The target is a bacterial toxin, or one domain of it: MKSVFFETSNFTATLGHYLADNEYRQLQLEMQTNPQVGDLMPRTGGFRKMRWPDSRRHKGKRGVLRVIYYWLLSSGQFWMFAIYDKDELENLTSDQENMLKAAIEAELKQRGKA

The starting binder is an antibody Fv: VH: EVQLVESGGGLVQPGGSLRLSCAASGFTFSSFFMNWVRQAPGKGLEWVGFIRKETHDGTTEYSTSVKGRFTISRDNSKNTLYLQMNSLRAEDTAVYYCARTGFLMNLAFWGQGTLVTVSS VL: DIQMTQSPSSLSASVGDRVTITCRASSSILLLHWYQQKPGKAPKLLIYDASFLESGVPSRFSGSGSGTDYTLTISSLQPEDFATYYCQQFDLKGYTFGQGTKLEIK

In silico complex, binder last:
Amino acid sequence: MKSVFFETSNFTATLGHYLADNEYRQLQLEMQTNPQVGDLMPRTGGFRKMRWPDSRRHKGKRGVLRVIYYWLLSSGQFWMFAIYDKDELENLTSDQENMLKAAIEAELKQRGKA
Amino acid sequence: EVQLVESGGGLVQPGGSLRLSCAASGFTFSSFFMNWVRQAPGKGLEWVGFIRKETHDGTTEYSTSVKGRFTISRDNSKNTLYLQMNSLRAEDTAVYYCARTGFLMNLAFWGQGTLVTVSS
Amino acid sequence: DIQMTQSPSSLSASVGDRVTITCRASSSILLLHWYQQKPGKAPKLLIYDASFLESGVPSRFSGSGSGTDYTLTISSLQPEDFATYYCQQFDLKGYTFGQGTKLEIK
Repeated sequence: MKSVFFETSNFTATLGHYLADNEYRQLQLEMQTNPQVGDLMPRTGGFRKMRWPDSRRHKGKRGVLRVIYYWLLSSGQFWMFAIYDKDELENLTSDQENMLKAAIEAELKQRGKA
Repeated sequence: EVQLVESGGGLVQPGGSLRLSCAASGFTFSSFFMNWVRQAPGKGLEWVGFIRKETHDGTTEYSTSVKGRFTISRDNSKNTLYLQMNSLRAEDTAVYYCARTGFLMNLAFWGQGTLVTVSS
Repeated sequence: DIQMTQSPSSLSASVGDRVTITCRASSSILLLHWYQQKPGKAPKLLIYDASFLESGVPSRFSGSGSGTDYTLTISSLQPEDFATYYCQQFDLKGYTFGQGTKLEIK
């Protein structure tokens, strides 16, 4: 298996409140099968936003999670940037897009993979 | 507009019980984790606990200072968060805020608080 | 259990000063937010995930840090910055606030 998942600290800190371990493995398998499953986010330089069902059903009700990630084809790597409920944030503002882009660029530079 | 309005505060004797309410509006209440945060007079902020959103079956987490005495619940049909406080102590005297968990688990939206005084 | 310790507990500074407030965790943490609270008011989110400014927060505020050591900086203090500032970490056990730093403007 060649794909590797790198998590930002905020992703790691919040992941367990949204997904159980087995649910996260299911998300990872889907992403490995379809690395470009998420929609490209314009103005971010290649970040993708995907939907994921909040699979903890309660009497037929189901939420929708959002996952923001970067797929680095050359190394087979996923950079897991954020996970949140779609109702927590409708859209990023231009300032937020710029700040997130700058943060991931700094992270890539720190890891020597920019 | 997101609004959170706490009520039910007041004077109560040590060992007593009190139930606080937080009425929510302006957002899909059932989609959010909800928190209680308290502040004793002249002191800092202390997280009390949270209750998870509906798709997580409303499970709860509590600070060690209140675990076993306080119970957080929610009624998603009434857009209302509750805090049941039992076995109250003088150190539970505080303003109690409700707060909505948001993006990156921040607390961007707060009510204005309700005062609970535990005194004989 | 994670303890969050802020330094200083209080300070006085003049308009135009650069102010730095620190927050130290007892062990490494992954996610930290900063809040501002004025007397008689609810706290207000100022900075999330160590360094991102909340919408409407003036650019004179900045945050940095990782692991155990985090800072909040006000580059040119204004009269409206009189407040108490709190750091807060989040993990699977919930939230932990620092004890607060009271900033008085002289």

The site spans a helical stretch of the target from Ser9 to Tyr18, an acidic patch (Asp54, Asp85, Asp87, Glu88) and a hydrophobic patch (Ala82, Tyr84, Leu89). Antibody residues are numbered sequentially along each chain. All structures and binding effects here are computed predictions, not measurements. Each step is compared with the reference, the best design so far.

## Step 1: Heavy-chain 31 and 102

With heavy-chain p.Ser31Phe and p.Gly102Tyr, predicted binding is weaker. Phe31 still touches target Asp87 but lacks serine's hydrogen-bonding hydroxyl, while Tyr102 only grazes target Glu88 and Leu89. Heavy-chain Lys53 also trades its salt bridge with target Asp54 for one with Glu88. Neither edit is kept.

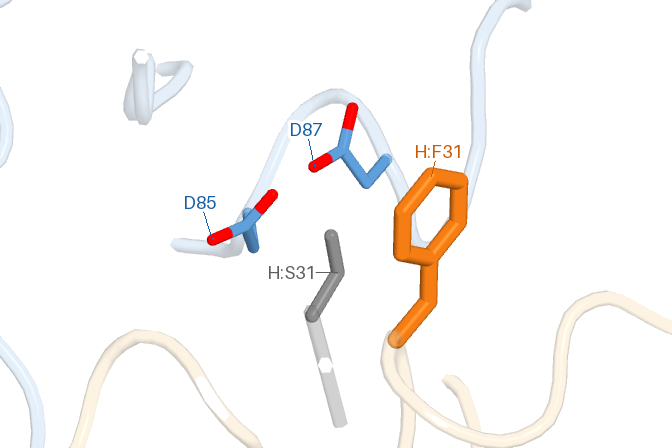
Heavy-chain p.Ser31Phe beside target Asp85 and Asp87, with the old side chain gray, the new one orange and target residues blue. Dashes in these pictures mark polar contacts in a single prediction; the discussion ignores those that don't recur across predictions.

## Step 2: Heavy-chain 55, light-chain 90

Heavy-chain p.Thr55Ser with light-chain p.Phe90Trp ranks far lower. In the reference, Thr55 hydrogen-bonds to target Asp54 and Phe90 rests against target His17. The variant cannot be placed reliably, so whether the missing methyl group or the larger ring matters is unknown.

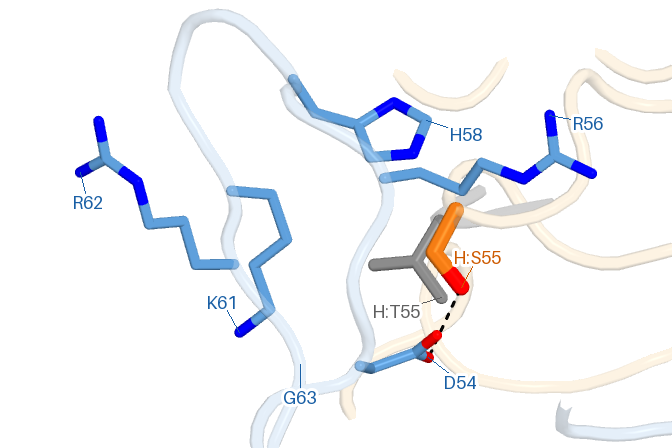
Heavy-chain p.Thr55Ser near target Asp54, Arg56 and Arg62.

## Step 3: Heavy-chain 32 and 103

Heavy-chain p.Phe32Asn and p.Phe103Val make predicted binding far weaker, and again the modelled complex is uncertain. Phe32 lay against target Asp87 and Glu88, and Phe103 covered the hydrophobic patch. Removing both rings plausibly costs too much buried surface.

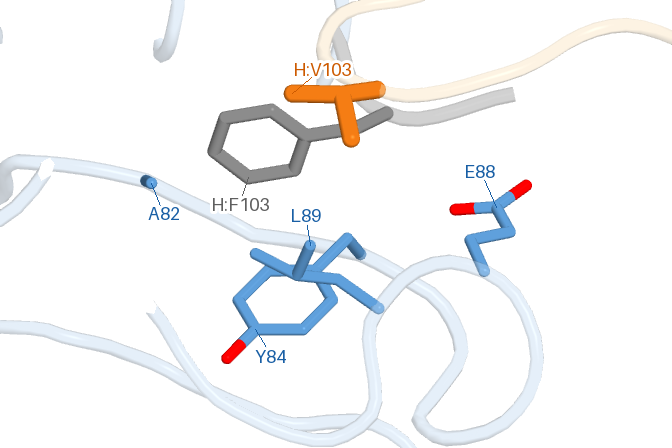
Heavy-chain p.Phe103Val, overlaid on the reference pose, with target Ala82, Tyr84, Glu88 and Leu89.

## Step 4: Heavy-chain 31, light-chain 90

Combining heavy-chain p.Ser31Arg with light-chain p.Phe90Lys lowers the rank. Arg31 forms a salt bridge with target Asp87, and Lys90 hydrogen-bonds to target His17 and the Ala13 backbone, but light-chain Leu92 loses His17. The new bonds may not repay the cost of pulling charged groups out of water.

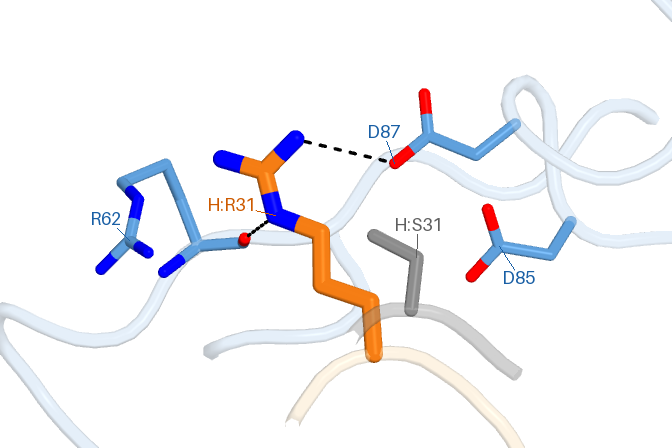
Heavy-chain p.Ser31Arg with target Arg62, Asp85 and Asp87.

## Step 5: Heavy-chain 55, light-chain 31

Predicted binding is far weaker after heavy-chain p.Thr55Asn and light-chain p.Leu31Ile. Ile31 keeps leucine's contacts with target Asn10 and Ala13. Asn55 touches target Asp54 without threonine's hydrogen bond, making it the likelier cause, though it is not tested alone. The starting design remains the reference.

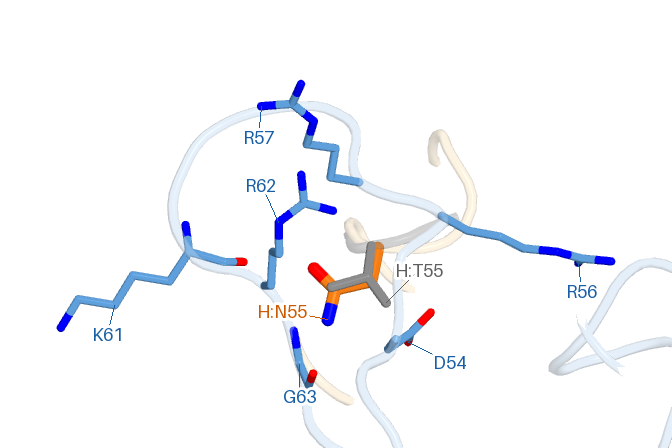
Heavy-chain p.Thr55Asn near target Asp54, Arg57 and Lys61.

## Step 6: Heavy-chain 101 and 102

Heavy-chain p.Thr101Ile with p.Gly102Tyr ranks higher. Ile101 only brushes target Tyr18 and Glu88, but Tyr102 lies against target Glu88 and Leu89, supplying surface that glycine cannot. The same tyrosine made little contact in step 1, so its value seems to depend on the accompanying edit. Both edits enter the reference.

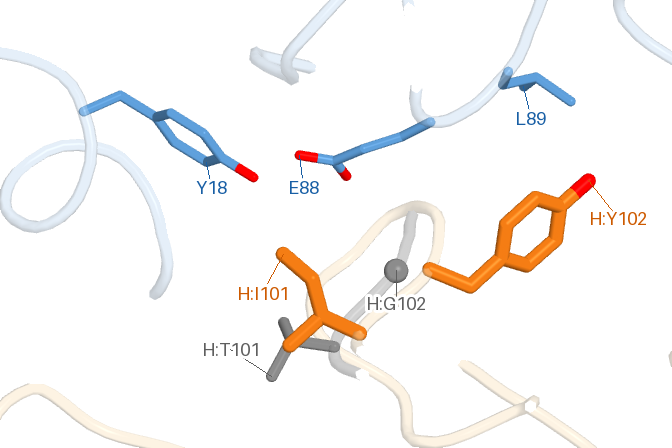
Heavy-chain p.Thr101Ile and p.Gly102Tyr with target Tyr18, Glu88 and Leu89.

## Step 7: Heavy-chain 33 and 56

With heavy-chain p.Phe33Met and p.His56Asn, predicted binding is stronger. Met33 meets target His17 more lightly than the ring did. Asn56 keeps the hydrogen bond to the His17 backbone but gives up target Tyr18, Asp54 and Arg56. Meanwhile, heavy-chain Arg52 gains a hydrogen bond to His17 and heavy-chain Met105 settles against it, suggesting that smaller side chains let their neighbors approach. Both edits are carried forward.

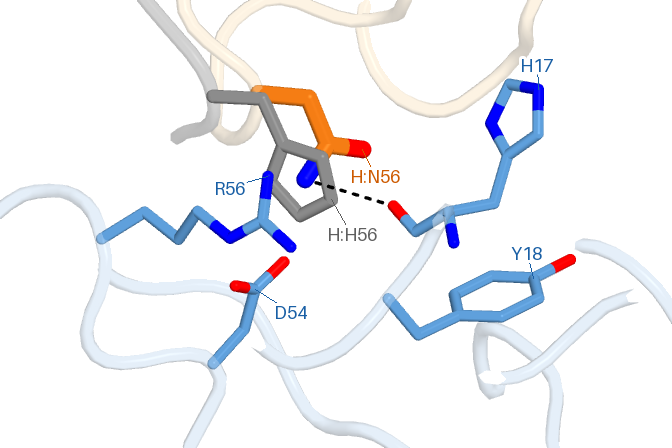
Heavy-chain p.His56Asn with target His17, Tyr18, Asp54 and Arg56.

## Step 8: Light-chain 49 and 90

Light-chain p.Asp49Asn and p.Phe90Leu raise the rank. Asn49 preserves the hydrogen bond to target Asn10 without a charge, which may make it easier to bury. Leu90 only skims target His17, where phenylalanine touched both it and Thr14. Light-chain Asp91 and heavy-chain Asn56 gain hydrogen bonds to target His17 and the Tyr18 backbone, respectively, perhaps through relieved crowding. This pair joins the reference.

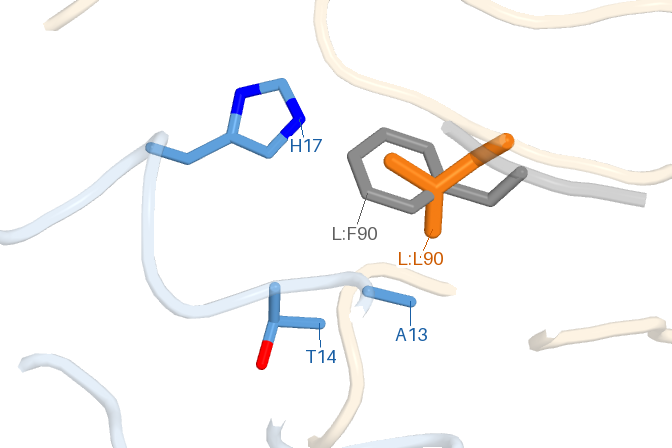
Light-chain p.Phe90Leu with target Ala13, Thr14 and His17.

## Step 9: Light-chain 30 and 91

Light-chain p.Leu30Asp with p.Asp91Thr leaves predicted binding about the same. Asp30 loses contact with target Thr12, but the hydrogen bonds from these positions to target Ser9 and His17 persist. Both use the antibody's backbone, which probably explains the tolerance. The reference stays.

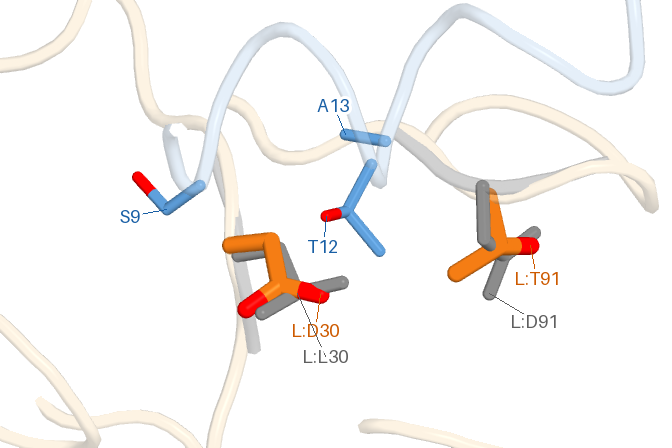
Light-chain p.Leu30Asp and p.Asp91Thr, with target Ser9, Thr12 and Ala13.

## Step 10: Light-chain 29 and 30

The rank is essentially unchanged by light-chain p.Ile29Val and p.Leu30Asp. Neither residue at position 29 has a lasting target contact, and Asp30 again holds target Ser9 and Ala13 while releasing Thr12. Neither edit is adopted.

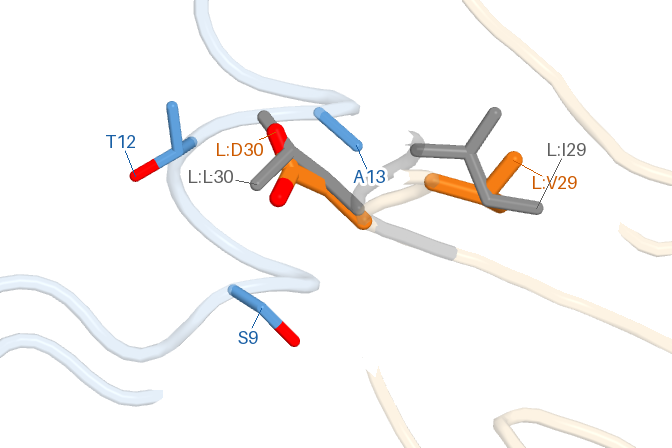
Light-chain p.Ile29Val and p.Leu30Asp, with target Ser9, Thr12 and Ala13.

## Step 11: Light-chain 52 and 91

Light-chain p.Phe52Met with p.Asp91Thr ranks about level with the reference, which stays. Flexible Met52 keeps target Met99 and also reaches Gln96, while Thr91 retains the backbone bond to target His17. An aromatic ring seems unnecessary at position 52.

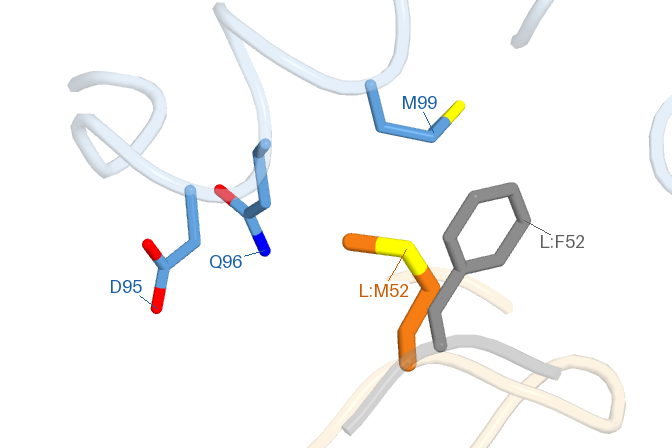
Light-chain p.Phe52Met with target Asp95, Gln96 and Met99.

## Step 12: Heavy-chain 106, light-chain 52

Heavy-chain p.Asn106Gln with light-chain p.Phe52Met gives far weaker predicted binding. Met52 makes the contacts tolerated in step 11, so suspicion falls on Gln106, although position 106 has no persistent target contact. The antibody shifts, and heavy-chain Phe103 and Met105 lose target Ala82 and Tyr18, respectively. Asn106 may support the shape of their loop, CDR-H3.

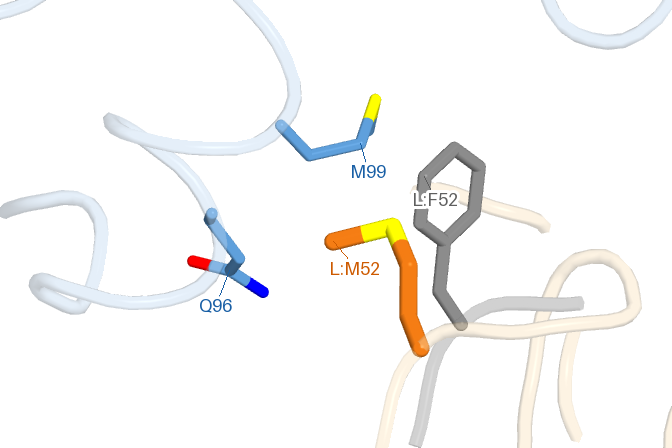
Light-chain p.Phe52Met beside target Gln96 and Met99.

## Step 13: Heavy-chain 58, light-chain 30

Heavy-chain p.Gly58Tyr and light-chain p.Leu30Asp make little difference to the rank. Tyr58, like glycine, finds no stable hold on the target, and Asp30 behaves as before. The reference is retained.

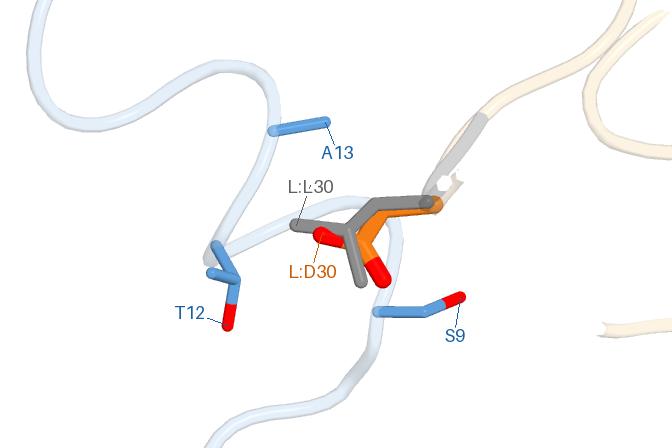
Light-chain p.Leu30Asp with target Ser9, Thr12 and Ala13.

## Step 14: Heavy-chain 55 and 101

After heavy-chain p.Thr55Tyr and p.Ile101Lys, the design ranks lower. Tyr55 abandons target Asp54 for Arg56, Lys61 and Gly63. Lys101 gains a hydrogen bond to target Tyr18 and a salt bridge to Glu88. However, heavy-chain Met33 and Arg52 lose target His17, and heavy-chain Asn56 loses the Tyr18 backbone. These losses apparently outweigh the gains.

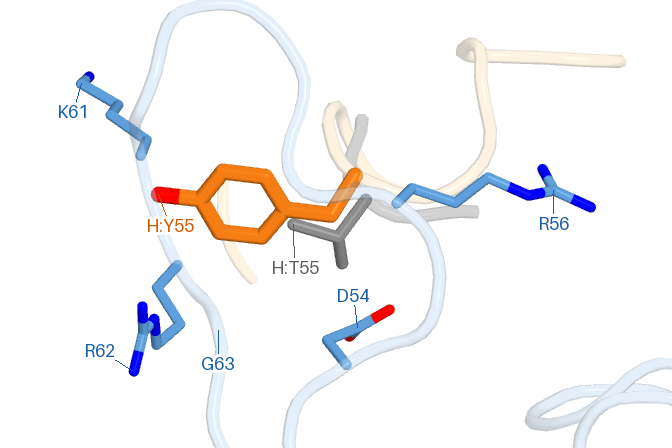
Heavy-chain p.Thr55Tyr with target Asp54, Arg56, Lys61 and Gly63.

## Step 15: Heavy-chain 56 and 105

Predicted binding is weaker with heavy-chain p.Asn56His and p.Met105Phe. His56 recovers bonds to target Asp54 and the His17 backbone, and Phe105 touches target Thr14, His17 and Tyr18, as methionine did. Yet heavy-chain Ser31 and Phe32 both lose target Asp87. The two rigid rings may alter how the heavy chain sits.

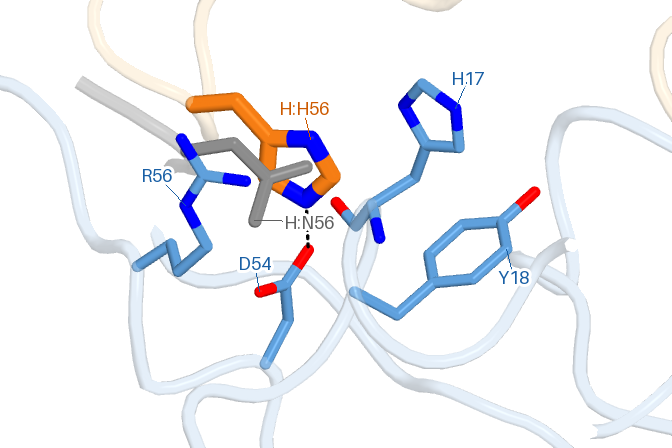
Heavy-chain p.Asn56His with target His17, Tyr18, Asp54 and Arg56.

## The resulting design

The best design is the reference from step 8, which ranks far higher than the start and has a confidently predicted interface. It carries heavy-chain p.Phe33Met, p.His56Asn, p.Thr101Ile and p.Gly102Tyr, with light-chain p.Asp49Asn and p.Phe90Leu.

Its sequence is: VH: EVQLVESGGGLVQPGGSLRLSCAASGFTFSSFMMNWVRQAPGKGLEWVGFIRKETNDGTTEYSTSVKGRFTISRDNSKNTLYLQMNSLRAEDTAVYYCARIYFLMNLAFWGQGTLVTVSS VL: DIQMTQSPSSLSASVGDRVTITCRASSSILLLHWYQQKPGKAPKLLIYNASFLESGVPSRFSGSGSGTDYTLTISSLQPEDFATYYCQQLDLKGYTFGQGTKLEIK

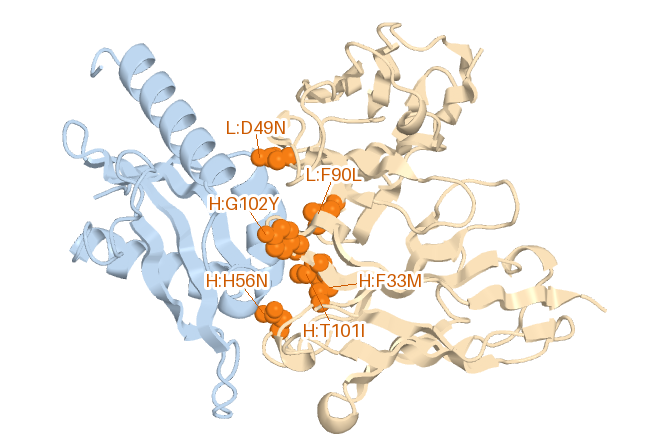
The final complex, with the target pale blue, the binder pale orange and side chains that differ from the start as orange spheres.

## What this target wants

Because the edits came in pairs, preferences at single positions are inferences. The predictions favor aromatic heavy-chain residues at 32, 102 and 103 over target Asp87, Glu88 and the hydrophobic patch. They also favor small hydroxyl side chains at heavy-chain Ser31 and Thr55, bonding to target Asp87 and Asp54, while heavy-chain Lys53 pairs with target Asp54 and Asp85.

Around target His17 and Tyr18, flexible or modest side chains fare best: heavy-chain Met33, Asn56 and Met105, and light-chain Leu90. Neutral light-chain Asn49 suits target Asn10, and light-chain positions 30, 52 and 91 tolerate the alternatives tried.

The predictions argue against crowding target His17, replacing heavy-chain Thr55, lengthening heavy-chain Asn106, or adding salt bridges at the expense of existing contacts.